Biochemist: The target is a plasmid transfer protein from Photorhabdus heterorhabditis, possibly just one domain: MKEILIETLKTSRKETQRGIDRLVEEANAICNEYWKIFQAKNKKFLQESQGSGGKNKNLGRYAPKVTVVGDGKKQTITWNDYAPRLKGVPCLRMSLRVSTTKRGAYSISCFPKHKDWEWLLIKEFEGRLSPLRETLECLHAHNVTLARKIRKYS

The starting design is a 78-residue minibinder: HYVYDKKEVKMFKEIFKDLKKAGVKIKIDNPDGDPLKFLKALAKEVEKAPKLSKKKKKKNLKNIKYIIKAVEREEKQQ

Computed backbone of the complex, before any changes:
Amino acid sequence: MKEILIETLKTSRKETQRGIDRLVEEANAICNEYWKIFQAKNKKFLQESQGSGGKNKNLGRYAPKVTVVGDGKKQTITWNDYAPRLKGVPCLRMSLRVSTTKRGAYSISCFPKHKDWEWLLIKEFEGRLSPLRETLECLHAHNVTLARKIRKYS
Amino acid sequence: HYVYDKKEVKMFKEIFKDLKKAGVKIKIDNPDGDPLKFLKALAKEVEKAPKLSKKKKKKNLKNIKYIIKAVEREEKQQ
């Protein structure tokens, strides 16, 4: 009886983890697709600014990444700012995590100083990433619940 | 390519505020953008700041160590 219960819980955890790994793999592929477009656009704009002698006014700064949080086991998908300007923190080549709204969403207000081409790209890709983020949150919470049950009945 | 969260950014702002009040001109040469090299150099600046109080040194070094551990954890997963 006890062995069947514990083995069922452990099997469920393994299946849940496989689902997490598959969604992370998909999220990475989507993030890589964004990065390819993002880098190509920035490379082109840098080349154009050299020819015009003007400043790099059309460079994008935001891109997404699969991010590990907590004790290194929970994975989510964050948007990040790769060209921040922080008041009072000089001499840093920093990349900063973009903050969500109070309701935990990524809206246009989360991306100050975005370029027009950049926001269109962010919006499209966030539409694809948001369901993965929500499902990953659910699966990670489920794994925590299963781990608690294993401890309780061991 | 490490990305700092809100808590870590707040820690940086406090560290630089304390160093500025202590009269430290911060010059950290990190052309590659390596977060561990930067954090270790920042820890050295905090340790050697003569006008920074012992209490503030201890707090700022604790925060730098927290960030170092977070960076090392992420690098092991890569």

Where do they meet?

Structural biologist: Mainly along a target loop spanning Leu86 to Arg97. The binder's Tyr4 pairs its backbone with Ser95 and Arg97, while its first helix covers Leu86, Val89, Pro90 and Met94. Its Glu74 forms a salt bridge with Lys65 on a target strand. These structures, and every verdict on binding, are computed rather than measured.

Biochemist: What happens with F16M, N30D and P31Q?

Structural biologist: That mutant is computed to be unfavorable, with no reliable placement on the target. Binder Phe16 originally lies against target Val89 and Pro90, while Asn30 and Pro31 sit by target Arg93. Flexible methionine may cover proline less well than a ring does, but any of the replacements could be responsible.

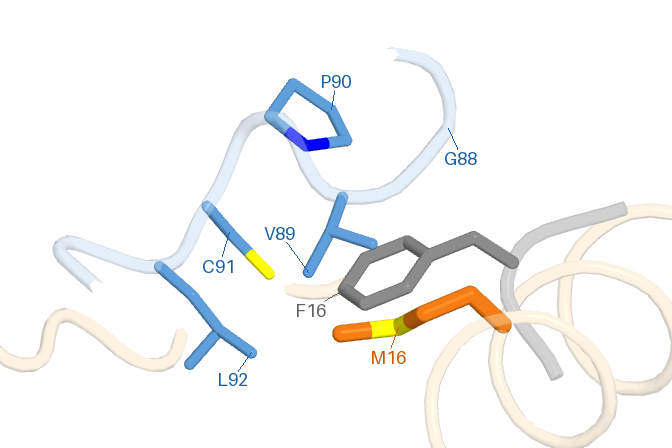
F16M near target Val89, Pro90 and Leu92, with the old side chain gray, the new one orange and target residues blue. Here and below, any dashes link polar atoms that lie close in one sampled model; some don't hold up in repeat predictions, and the text doesn't count them.

Biochemist: And H1G, V3A and K13Q?

Structural biologist: The calculation favors them, making this the running best. Binder position 1 trades contacts with target Tyr82 and Ser95 for a backbone hydrogen bond to Lys65. Ala3 stays against target Asn80, Ser95 and Leu96 and gains a backbone hydrogen bond to Arg97, perhaps because a smaller side chain lets the chain settle closer. Gln13 only grazes the target.

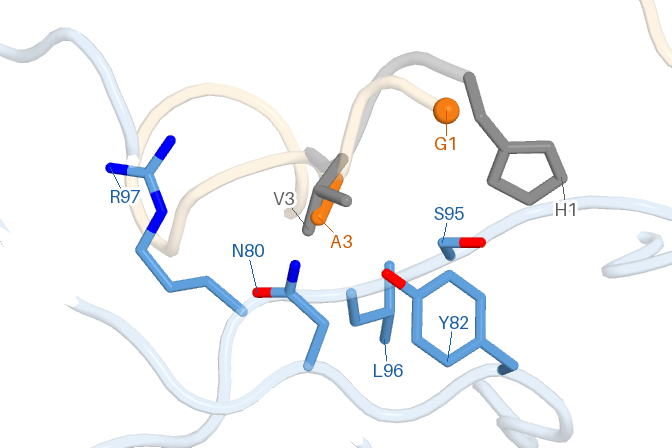
V3A and H1G beside target Asn80, Tyr82 and Ser95 to Arg97.

Biochemist: What about A3V, E74P and Q77K?

Structural biologist: They are strongly disfavored by the calculation, and the binding mode becomes uncertain. Proline removes the charge that pairs with target Lys65 and may distort the binder's third helix. Also at stake are Ala3's fit and Gln77's contacts with target Val68 and Gly72.

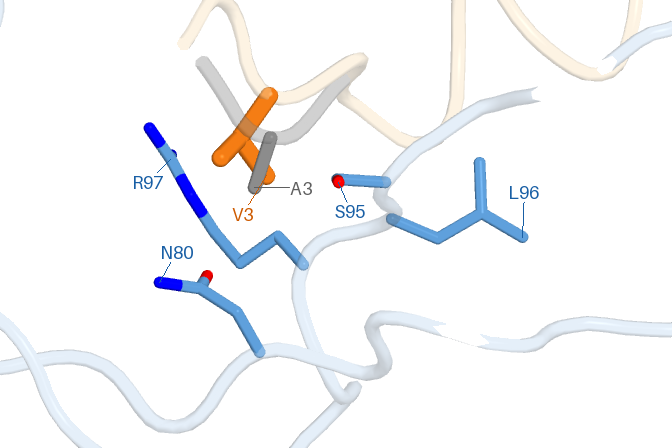
A3V beside target Asn80, Ser95, Leu96 and Arg97.

Biochemist: Suppose we take Y2L, Y4F and Q13M.

Structural biologist: The result is computed to be very unfavorable, with no dependable complex. In the running best, Tyr2 and Gln13 are peripheral, whereas Tyr4 rests on target Met94 and Leu96. Phenylalanine keeps that ring and could keep the backbone pairing, so the contacts don't explain so large a loss.

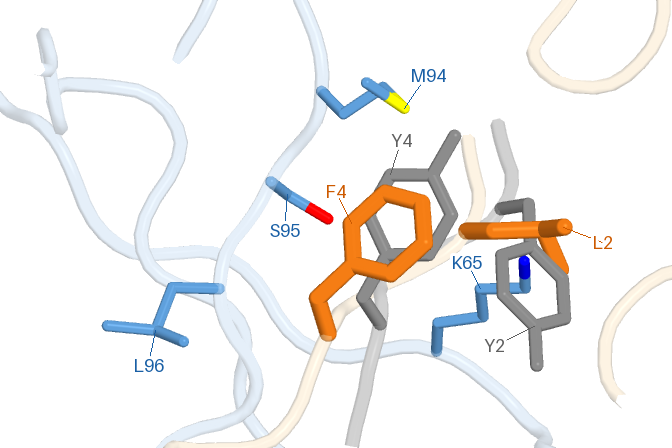
Y4F and Y2L near target Lys65 and Met94 to Leu96.

Biochemist: How do Y4N, F12H and E74D fare?

Structural biologist: The calculation disfavors them heavily and cannot place the binder with confidence. Binder Tyr4 and Phe12 both cover target Met94, and polar replacements probably suit that greasy surface poorly. Asp74 keeps its negative charge, but its own effect is hidden.

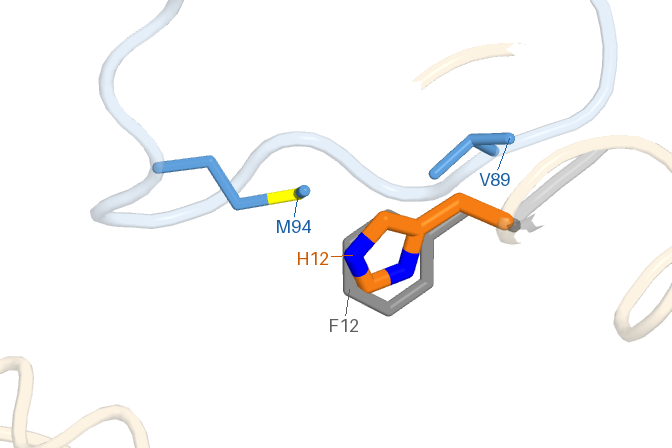
F12H, laid onto the earlier design's pose, beside target Val89 and Met94.

Biochemist: And A3V with N30K and P31R?

Structural biologist: This mutant is computed to be unfavorable. Val3 reaches target Tyr82 but lacks alanine's backbone hydrogen bond to Arg97, and binder Tyr4 leaves target Leu96, suggesting that extra bulk displaces the segment. Lys30 meets target Leu92, while Arg31 preserves the backbone bond to Arg93.

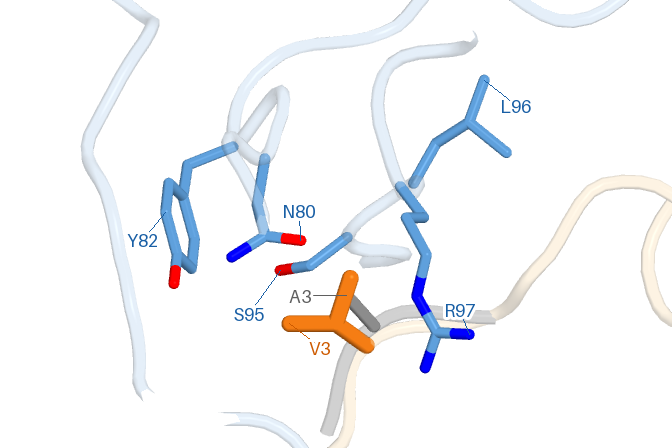
A3V among target Asn80, Tyr82 and Ser95 to Arg97.

Biochemist: What comes of F16T, P31K and R73K?

Structural biologist: They are disfavored by the calculation. Little Thr16 merely brushes target Val89 and Pro90, which phenylalanine covers, and Lys73 has less contact with target Asp71 than arginine does. Lys31 keeps the backbone bond to target Arg93, but Ala3 loses its bond to Arg97. Thinner packing is a plausible cause.

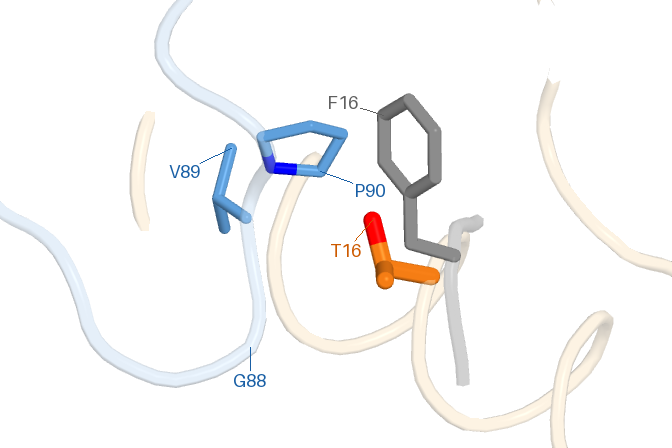
F16T next to target Gly88, Val89 and Pro90.

Biochemist: What about F16Y with E74D?

Structural biologist: The pair is computed to be favorable and joins the running best. Tyr16 keeps a ring against target Val89 and Pro90. The shorter Asp74 retains the Lys65 salt bridge and adds a hydrogen bond to the target backbone at Val68. Binder Gly1 lets go of Lys65, but target Arg97 gains a hydrogen bond from Tyr2, packing from Ala3 and a salt bridge with Asp5. Neither replacement can take sole credit.

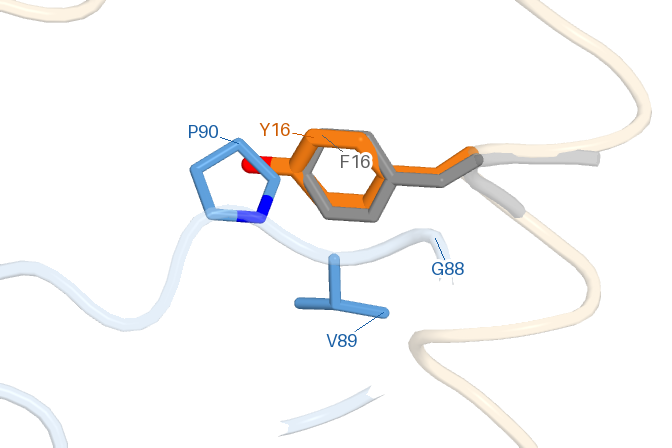
F16Y next to target Gly88, Val89 and Pro90.

Biochemist: And A3L plus R73D?

Structural biologist: These are computed to be highly unfavorable, leaving no trustworthy arrangement. Leucine may crowd the space Ala3 occupies between target Asn80 and Leu96. Binder Arg73 lies against target Asp71 and bonds to the Gly70 backbone, so aspartate there would likely face a repelling charge.

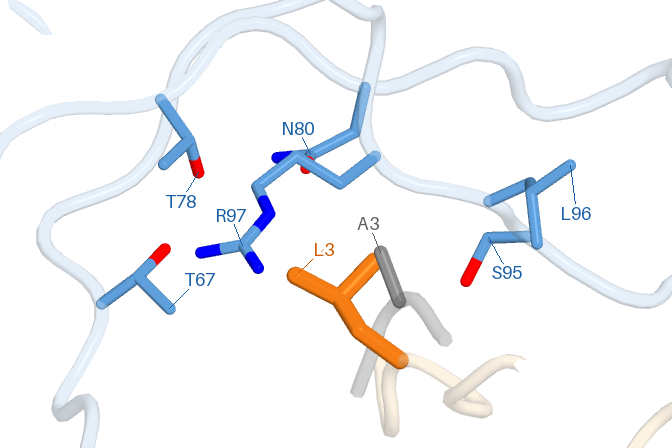
A3L near target Thr67, Asn80 and Ser95 to Arg97.

Biochemist: How about A3S, D5E and R73M?

Structural biologist: The calculation disfavors the set. Ser3 keeps alanine's contacts and adds hydrogen bonds to target Asn80 and Ser95, and Glu5 preserves the Arg97 salt bridge. However, Met73 cannot make arginine's bond to target Gly70, and binder Gln78 loses its bond to the target's Val66 backbone. Those losses may outweigh the gains.

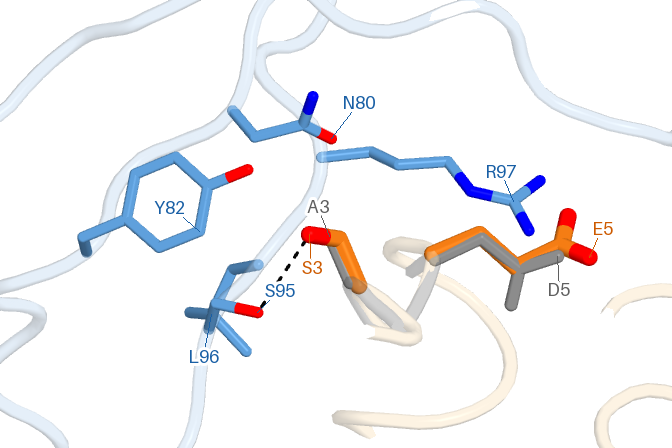
A3S and D5E near target Asn80, Ser95 and Arg97.

Biochemist: What do F12S, D32N and R73H do?

Structural biologist: They are sharply disfavored by the calculation, with no convincing pose. Serine probably leaves a gap where binder Phe12 covers target Val89 and Met94, and histidine lacks arginine's reach toward the target's Gly70 loop. The original Asp32 only skims target Arg93.

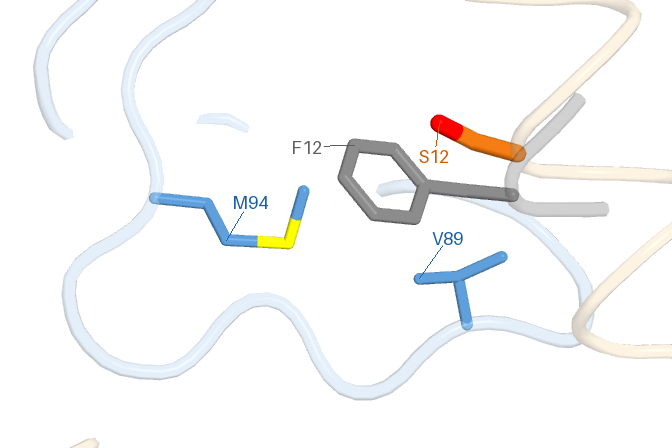
F12S, laid onto the earlier design's pose, beside target Val89 and Met94.

Biochemist: And Y2M, A3E and F12Y?

Structural biologist: This combination is computed to be very unfavorable, and its placement is unreliable. Met2 lacks the hydroxyl tyrosine can offer target Arg97, Glu3 brings bulk and charge to alanine's niche, and Tyr12 adds a polar group near target Val89 and Met94. Each is a possible culprit.

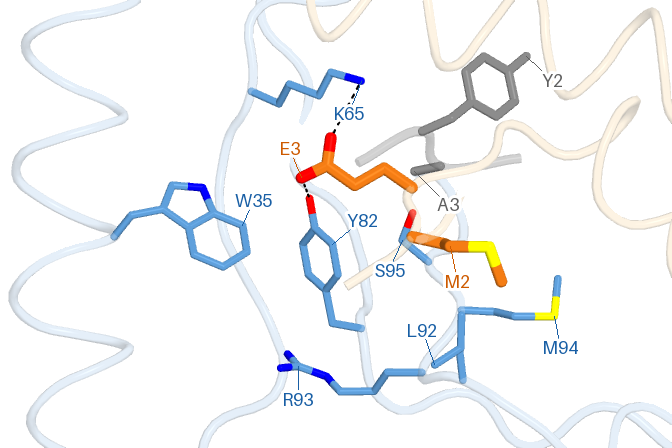
A3E and Y2M with target residues including Lys65, Tyr82 and Leu92 to Ser95.

Biochemist: What of Y2R with Q13Y?

Structural biologist: The calculation strongly disfavors the pair and finds no secure fit. Arg2 replaces a hydrogen-bond partner of target Arg97 with a like charge, which may repel it. Tyr13 could also be too bulky where glutamine meets target Val89.

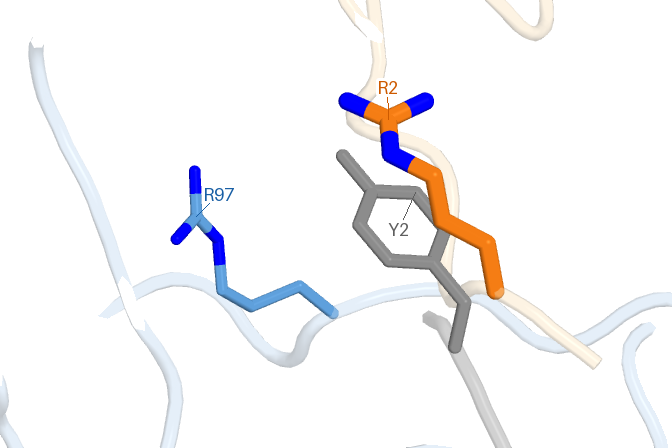
Y2R beside target Arg97.

Biochemist: How do N30Q, Q77Y and Q78M come out?

Structural biologist: They are computed to be unfavorable. Tyr77 keeps target Val68 and adds contacts with target Lys73 and Gln75, but Gln30 makes only glancing contacts. Met78 gives up glutamine's hydrogen bond to target Val66, and binder Tyr4 slips off Leu96, which may cost more than the tyrosine at 77 adds.

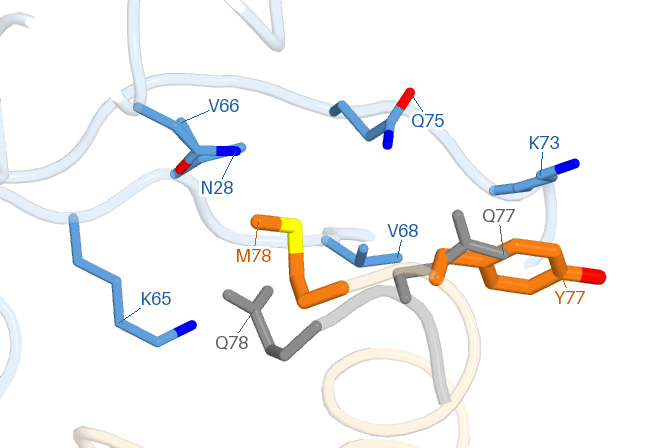
Q77Y and Q78M near target Asn28, Val66, Val68, Lys73 and Gln75.

Biochemist: And D5Q, G33W and R73Y?

Structural biologist: This mutant is heavily disfavored by the calculation. Neutral Gln5 forfeits the salt bridge to target Arg97, which also loses Tyr2's hydrogen bond and Ala3's packing. Tyr73 lies against target Asp71 and Gly72 without bonding to Gly70, and Tyr4 leaves Leu96. Trp33's new packing against target Arg93 apparently cannot compensate.

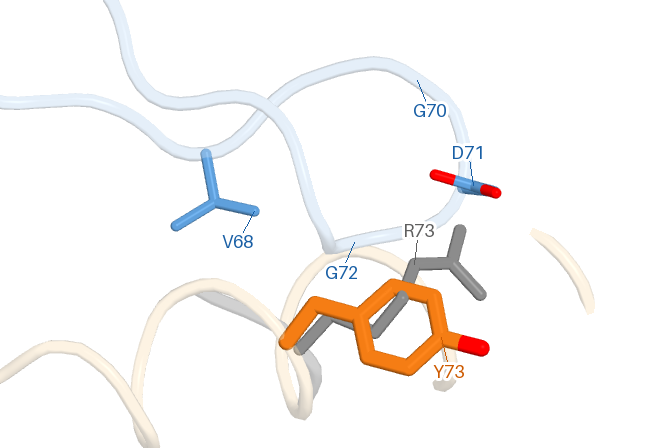
R73Y near target Val68 and Gly70 to Gly72.

Biochemist: What about V9A, F12I and P31E?

Structural biologist: They are computed to be favorable, and all carry into the running best. Ile12 covers target Val89 and Met94 as phenylalanine does, Ala9 keeps Leu86 but releases Leu96, and Glu31 retains the backbone bond to Arg93. Binder Asp5 loses its salt bridge, yet Gln13 now rests against target Leu86, and Asn30 meets Cys91 and bonds to the Leu92 backbone. Smaller hydrophobic side chains may let the first helix sit more snugly.

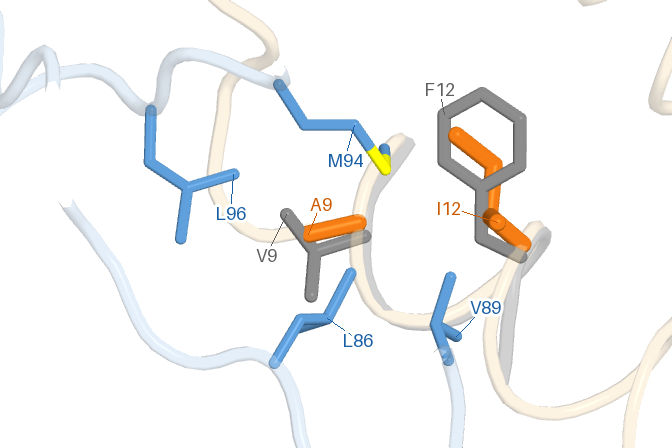
F12I and V9A facing target Leu86, Val89, Met94 and Leu96.

Biochemist: And E31R with R73Q?

Structural biologist: The pair is computed to be about neutral, so the running best stands. Binder position 31 keeps its bond to target Arg93 despite the charge reversal, as suits a backbone contact. Gln73 hydrogen-bonds to the target backbone at Gly72 instead of Gly70, suggesting that an uncharged donor can serve.

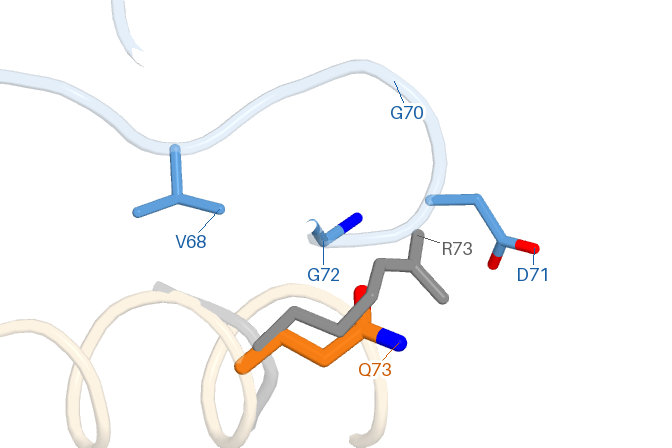
R73Q near target Val68 and Gly70 to Gly72.

Biochemist: What happens with Y2W, A3I and Y4M?

Structural biologist: The calculation disfavors them. Trp2 trades the hydrogen bond to target Arg97 for contacts with Met94 and Ser95. Ile3, like valine, reaches target Tyr82 but loses the backbone bond to Arg97. Met4 keeps the backbone pairing without covering Leu96, and binder Ile12 leaves Met94. The segment seems to sit less well.

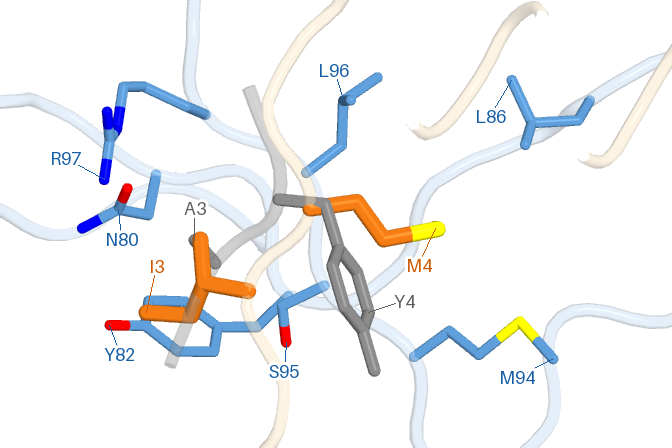
A3I and Y4M near target Asn80, Tyr82 and Met94 to Arg97.

Biochemist: And A3S, Q13K and E31P?

Structural biologist: These are neither favored nor disfavored to any real extent, and the running best is retained. Ser3 again adds hydrogen bonds to target Asn80 and Ser95, and Pro31 keeps the Arg93 bond. Lys13 loses glutamine's bond to the target's Lys87 backbone, while binder Asn30 and Phe38 withdraw from Cys91. Gains and losses appear to cancel.

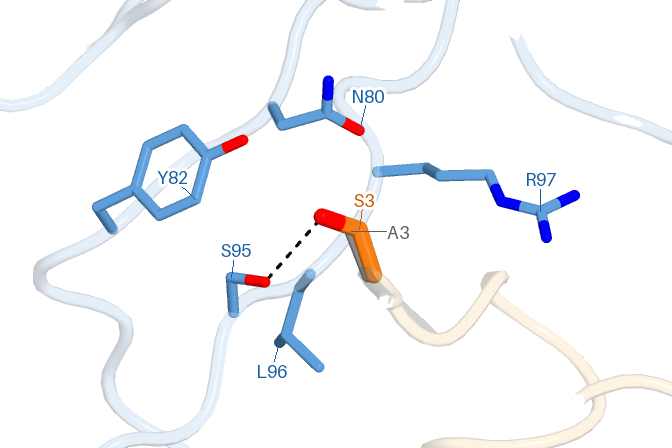
A3S among target Asn80, Tyr82 and Ser95 to Arg97.

Biochemist: Which design is best overall?

Structural biologist: The one carrying H1G, V3A, V9A, F12I, K13Q, F16Y, P31E and E74D. It is predicted to bind far better than the start, with a confidently modelled interface: GYAYDKKEAKMIQEIYKDLKKAGVKIKIDNEDGDPLKFLKALAKEVEKAPKLSKKKKKKNLKNIKYIIKAVERDEKQQ

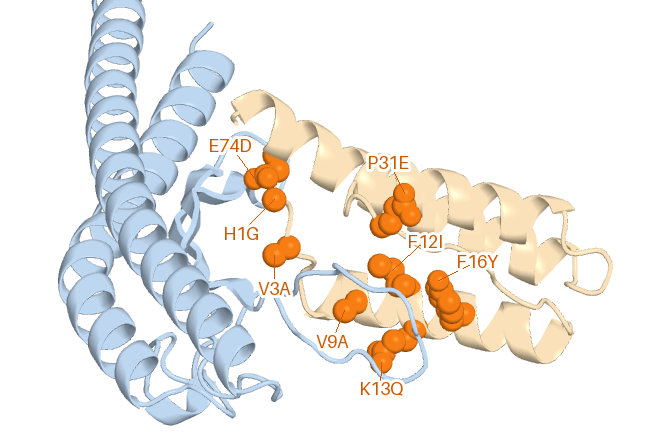
The final complex, with the target pale blue, the binder pale orange and side chains that differ from the start as orange spheres.

Biochemist: So what does this target want from a binder?

Structural biologist: Every mutant combines replacements, so preferences at single positions are inferences. The predictions favor a binder segment paired with the target's Ser95 to Arg97 backbone, with tyrosines at 2 and 4 and a small residue, alanine or perhaps serine, at 3. On the first helix, they favor alanine at 9 against target Leu86, a nonpolar side chain such as isoleucine at 12 against Val89 and Met94, and an aromatic ring at 16 over Pro90.

Binder position 31 works through its backbone and accepts varied side chains. On the third helix, the predictions favor arginine or glutamine at 73, bonding to the target's Gly70 to Gly72 loop, and an acid at 74 for target Lys65. They argue against bulk at 3, polar groups at 12, a small residue at 16, and like charges facing target Arg97 or Asp71.